Side-chain swaps in a minibinder against a helix-turn-helix regulator

The target was a helix-turn-helix transcriptional regulator from Enterobacterales.

Target sequence: MTEHDRSCIMALSQLFPELSPTERRVTIQNSILGQTTQEIAKDSGVDVETIKTHFKRSREKLKCASLQELRGVIMLRILSYNLLPNKSEFGGLIRSK

Starting binder: SNLAEDLLELTRMLLEHTEDEEVKRLYRKLIAVVEMLAKGEGLEEAEELMREMEDYVRRVAHKGTAEVFAMGGLHFLLKAFYEMVRDAQ

In silico complex, binder last:
């Protein structure tokens, strides 16, 4: 994982307070950085099933039925945060409670 | 809420805040296509719209505007939703 990739993960992590630090990292690696489950498992030093479990927990916390939906929700938050005037109400549009 | 509802809400908000007529046309088409996809229809229309959105971004990417960023992100979202519908067929 490059220094650029690590900086990207750090910058985006605040957008997902529902997720644990590990869930944020693996979800951003897959959705935004385009890494496969196998690449993330190798990079993390764990087996593929561990990464799949993190994806499952991320999906549950963000109320997503699939990995494709999870990727969509991730992008929706990034767009909403950057394009909408009220950043303090993050989640008011996307998967808010 | 589901992905379709979220995408529609975001697109309608963006439509309200743009004055660019080409961008407005694409956003209106996106709303129509997402509504079709929510019914399990519109795969060909989504493919056509993805190409139109790609063409827009390619032509104006050098400007680095908020509209370019938004169009690129909406294209990503449309593709995600398209794949969900296609894979469910």
């Amino acid at each position: 994982m490059t220094e650029h990739d690590r900086s990207c993960i750090m910058a985006l992590s605040q957008l997902f307070p529902e997720l644990s630090p590990t869930e944020r990292r693996v979800t951003i690696q897959n959705s935004i950085l385009g890494q496969t489950t196998q690449e993330i498992a190798k990079d993390s030093g764990v087996d593929v099933e561990t990464i799949k479990t993190h994806f499952k927990r991320s999906r549950e916390k963000l109320k997503c039925a699939s990995l494709q939906e999870l990727r969509g929700v991730i992008m929706l938050r990034i767009l909403s945060y950057n394009l909408l005037p009220n950043k303090s109400e993050f989640g008011g549009l996307i998967r808010s409670k | 809420s589901n992905l379709a509802e979220d995408l529609l809400e975001l697109t309608r908000m963006l439509l309200e805040h743009t004055e660019d007529e080409e961008v407005k046309r694409l956003y209106r088409k996106l709303i129509a296509v997402v509504e079709m996809l929510a019914k399990g229809e519109g795969l060909e229309e989504a493919e056509e719209l993805m190409r139109e959105m790609e063409d827009y971004v390619r032509r104006v990417a050098h400007k680095g505007t908020a509209e370019v960023f938004a169009m690129g992100g909406l294209h990503f979202l449309l593709k995600a939703f398209y794949e969900m519908v296609r894979d469910a067929q």

All structures and outcomes here came from computed predictions, and none was measured.

1. The swaps D6H and A66E gave a large predicted loss against the starting design, which remained the incumbent. Binder D6, in helix 1, had rested against target L76 and I94 and formed a salt bridge with R95, while binder A66, in helix 4, had only grazed target L83. The variant could not be placed reliably, so the cost of the lost bridge could not be separated from that of a charge beside leucine.

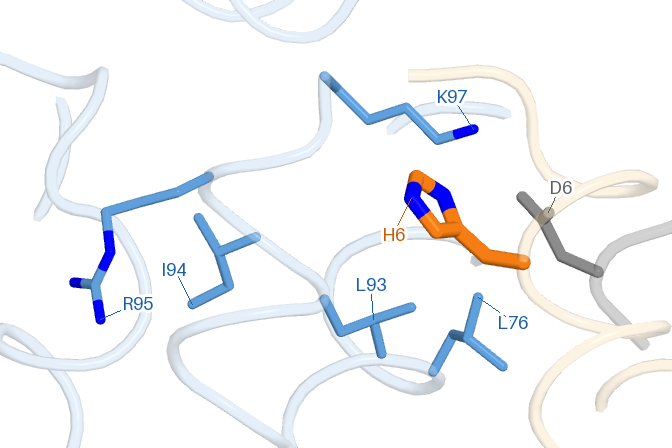
D6H, with the old side chain in gray, the new one in orange and target residues including L76, I94 and R95 in blue. In every panel, a dashed line is a polar contact in that particular model; the discussion ignores those that don't recur across predictions.

2. With M13K and A80N, the variant far outperformed the incumbent in silico and replaced it. Binder K13 kept methionine's contact with target L84 and added a salt bridge to E89, as lysine's long carbon stem and charged tip allow. Where alanine had hardly reached target Q68, binder N80 packed against it and hydrogen-bonded to its backbone. Binder A70 also gained contact with target L83, and binder E83 a hydrogen bond to target Q68. Either swap may have driven the gain.

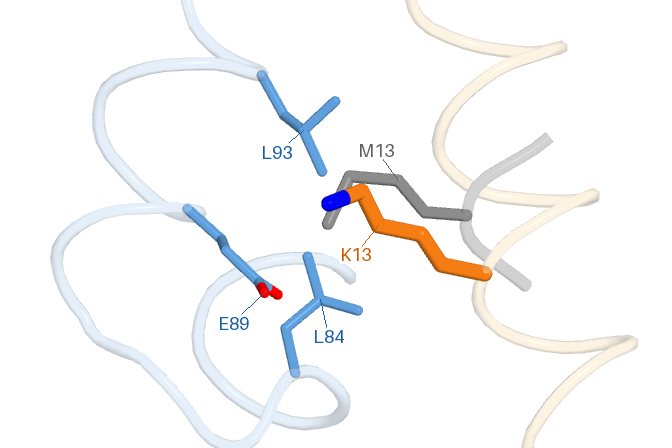
M13K beside target L84, E89 and L93.

3. Combining D6V, A70Y, G73W and N80Q produced a large predicted loss, and no dependable complex emerged. Binder A70 had sat against target L83, and binder G73 had lain close to target M75 and L79. Bulky rings there may have held the helices apart, although the variant also altered binder D6, which had met target L76, and the hydrogen-bonding binder N80.

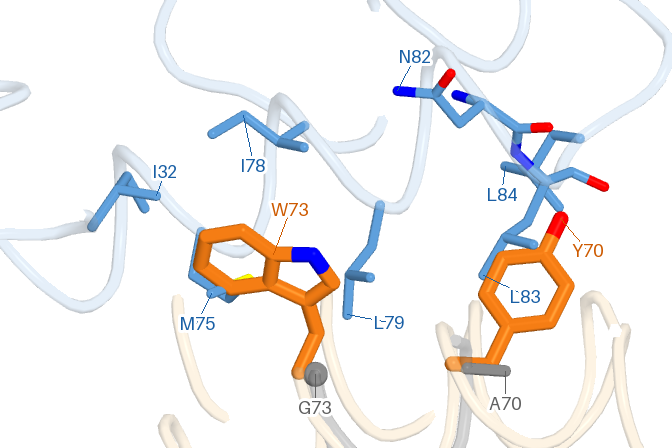
G73W and A70Y, overlaid on the incumbent's pose, near target M75, L79 and L83.

4. D6A with M84V underperformed badly in silico. Binder D6 had contacted target L76, and binder M84 target Q68. The shorter replacements may have failed to reach these partners, but the modelled arrangement was too uncertain to confirm this.

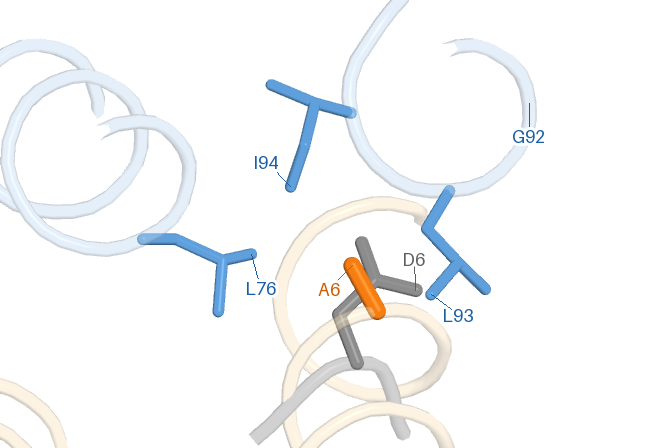
D6A with target L76, G92, L93 and I94.

5. A large predicted loss followed L3S and A70V. Binder L3 had covered target G72, where the absence of a side chain leaves room for a partner's hydrophobic group. Serine would probably cover it poorly, and valine might crowd the contact between binder position 70 and target L83. No trustworthy placement was available to test either idea.

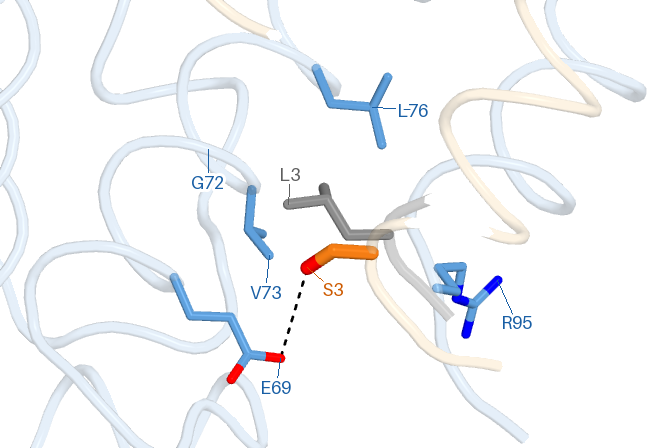
L3S near target E69, G72, V73 and L76.

6. The variant carrying K13A and A66I underperformed the incumbent in silico. Binder A13 still touched target L84 but lost the salt bridge to E89, while binder I66 made fuller contact with target L83 than alanine had. The added packing apparently did not make up for removing lysine.

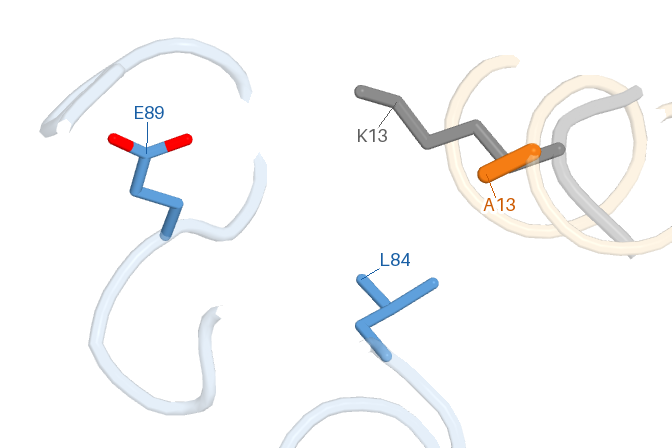
K13A beside target L84 and E89.

7. F69V and L77E together brought a steep predicted loss, leaving the binder's position unresolved. Binder F69 had spanned target L79, N82 and L83, and binder L77 had nestled among target G72, M75 and L76. Valine offers less surface than a ring, and burying glutamate among nonpolar groups is costly, so both swaps were plausible causes.

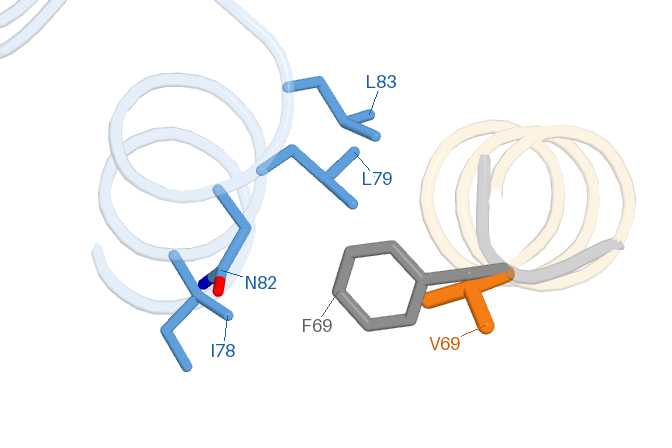
F69V, superimposed on the incumbent's pose, with target I78, L79, N82 and L83.

8. The set L3E, E9V, F76L and N80A fell far behind in silico and yielded no reliable complex. In the incumbent, binder L3 had met target G72, binder E9 target L93, and binder F76 target R71 and M75. Alanine could not reproduce the hydrogen bond from binder N80 to the target backbone, but with so many contacts altered, no single swap could be blamed.

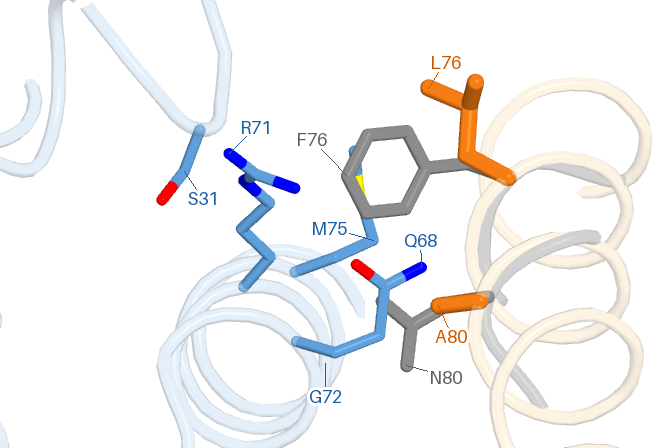
F76L and N80A, laid onto the incumbent's pose, near target Q68, R71 and M75.

9. Pairing L10M with M84N led to a large predicted loss. Binder L10 had fitted among target L76, L79 and L84, and binder M84 had leaned on target Q68. Flexible methionine may suit that leucine cluster less well, and asparagine has less reach than the methionine it replaced, though the variant's own contacts could not be established.

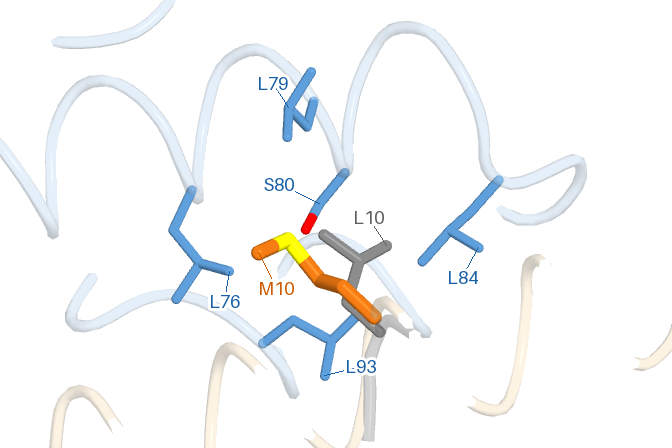
L10M, overlaid on the incumbent's pose, among target L76, L79 and L84.

10. With L43I, F76I, N80V and Y82E, the binder underperformed heavily in silico and had no well-defined placement. It gave up the ring that lay against target R71 and M75 and the amide that bonded to target Q68. Binder L43 and Y82 had made no consistent target contact, so any effect of theirs may have come through the binder's fold.

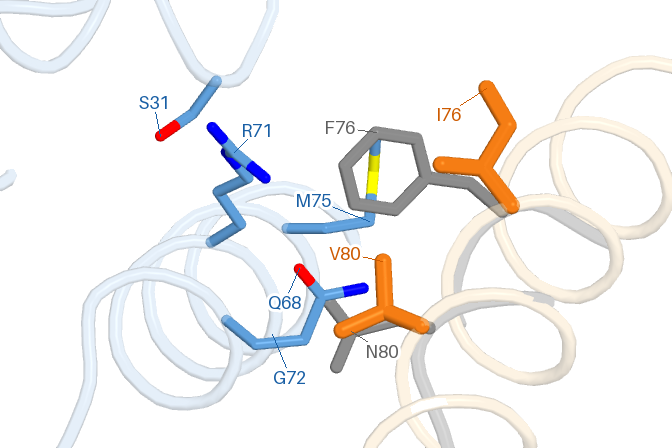
F76I and N80V, set on the incumbent's pose, beside target Q68, R71 and M75.

11. K13F and L77A delivered a large predicted gain, and this variant became the incumbent. Binder F13 lost the salt bridge to target E89 but lay against L84 and P85. Binder A77 kept only target L76 from leucine's contacts. Elsewhere, binder N2 hydrogen-bonded to the backbone of target K63, and the backbones of binder N2 and L3 bonded to target E69. Binder A70 loosened from target L83, and binder N80 and E83 lost their hydrogen bonds to target Q68. A smaller residue at binder position 77 may have let the helices settle differently, but neither swap was tested alone.

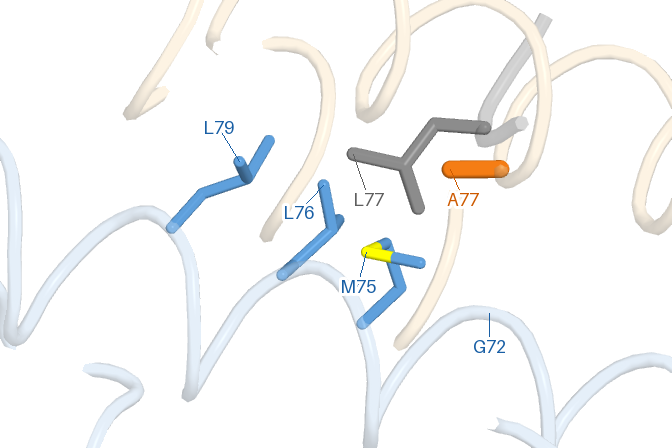
L77A with target G72, M75, L76 and L79.

12. Against the new incumbent, L3F with F76L registered a large predicted loss. Binder L3 had fitted against target E69 and G72, where a rigid ring might disturb the nearby hydrogen bonds. Leucine at binder position 76 removed the flat face presented to target R71 and M75. The complex was too poorly defined to distinguish these explanations.

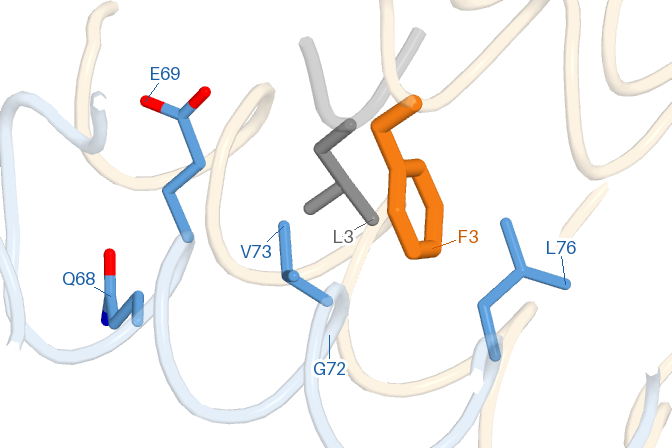
L3F near target E69, G72 and V73.

13. The combination of E9Y, L14F, A70L and N80T underperformed by a wide margin in silico. Yet binder Y9 hydrogen-bonded to the backbones of target E89 and L93, and binder F14 and L70 both pressed more fully on target L83. Meanwhile, binder T80 lacked the hydrogen bond that asparagine had made to target R71, binder N2 lost its bond to target K63, and binder D6 exchanged target R95 for K97. The new contacts seemingly counted for less than those displaced.

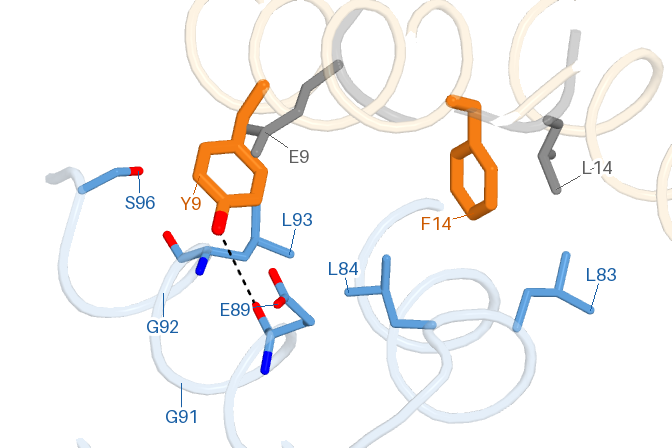
E9Y and L14F with target L83, L84, E89 and L93.

14. D6Q, F13K, H17M and F76Y gave a predicted gain and were all carried into the next incumbent. Binder Q6 touched target V73, in place of aspartate's contacts with L76 and R95. Binder K13 retained target L84, binder M17 brushed target L83 and L84, and binder L3 gained target L76. Binder Y76 preserved the ring's packing against target R71 and M75 while adding a hydrogen bond to the backbone of S31. That bond was a plausible contributor, though its share was not isolated.

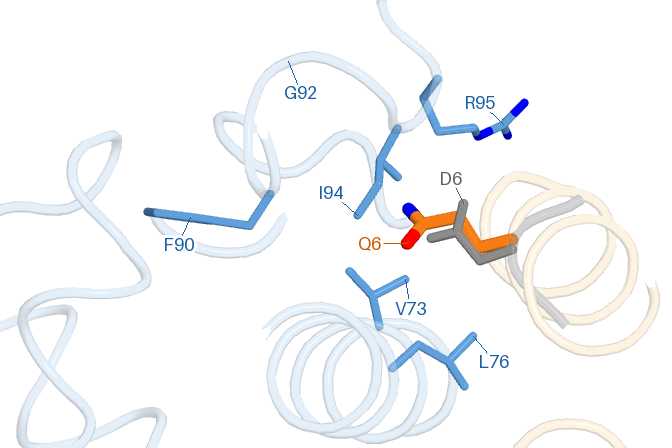
D6Q beside target V73, L76 and R95.

15. L3F and R28K resulted in a large predicted loss. Binder position 28 had no lasting target contact before or after, and binder F3 kept all of leucine's partners. Its neighbor N2, however, lost its hydrogen bonds to target L62, K63 and E69. As suspected in variant 12, the ring may have displaced the start of helix 1.

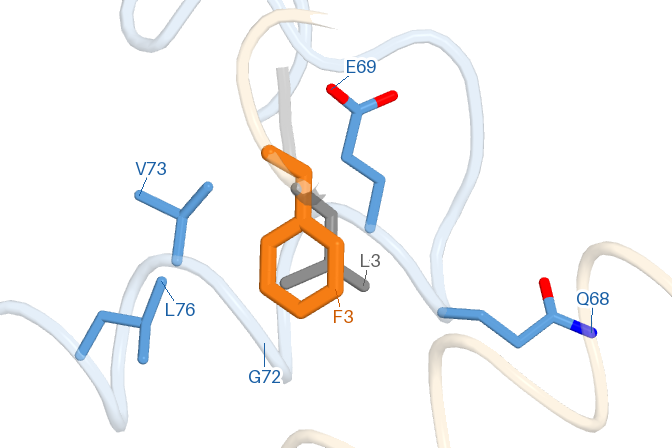
L3F among target E69, G72, V73 and L76.

16. The variant with Q6E, K13I, Y76D and N80S greatly underperformed in silico. Binder E6 formed a salt bridge with target R77, but binder I13, D76 and S80 made only glancing contact with target L84, M75 and Q68, respectively. The hydrogen bonds to target S31 and K63 also disappeared. The new charge pair apparently could not offset those losses.

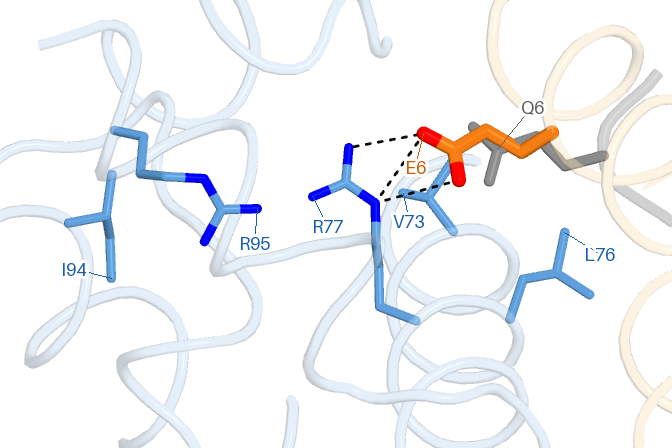
Q6E near target V73, L76 and R77.

The best design was variant 14, which far outperformed the start in silico and had a confidently predicted interface. It differed from the start by D6Q, M13K, H17M, F76Y, L77A and A80N.

Final binder: SNLAEQLLELTRKLLEMTEDEEVKRLYRKLIAVVEMLAKGEGLEEAEELMREMEDYVRRVAHKGTAEVFAMGGLHYALKNFYEMVRDAQ

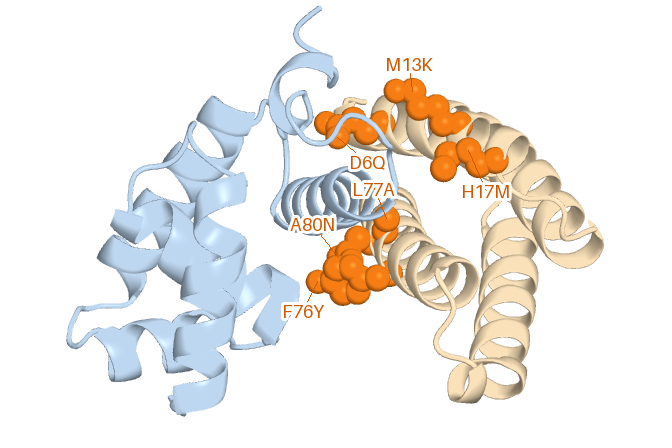
The whole final complex, with the target in pale blue, the binder in pale orange and side chains that differ from the start as orange spheres.

The predictions favored a binder whose helices 1 and 4 covered the target's largely nonpolar stretch from G72 to L84. Binder leucines 3, 7, 10, 14 and 74 supplied much of that surface, along with F69. At binder position 76 they favored an aromatic ring, with tyrosine also reaching the target backbone, and next to it a small alanine at 77. Polar contacts bordered this core: binder N2 with the backbone of target L62 and K63, the binder's N-terminus with target E69, and binder N80 and D87 with target Q68. Binder position 13 accepted lysine or phenylalanine against target L84, and position 6 did not require a salt bridge.

Because swaps always came in groups, the cautions were inferences. The predictions disfavored variants that replaced binder L3, N80 or M84, removed the ring at 69 or 76, enlarged A70 or G73, or put an acidic side chain at 76 or 77.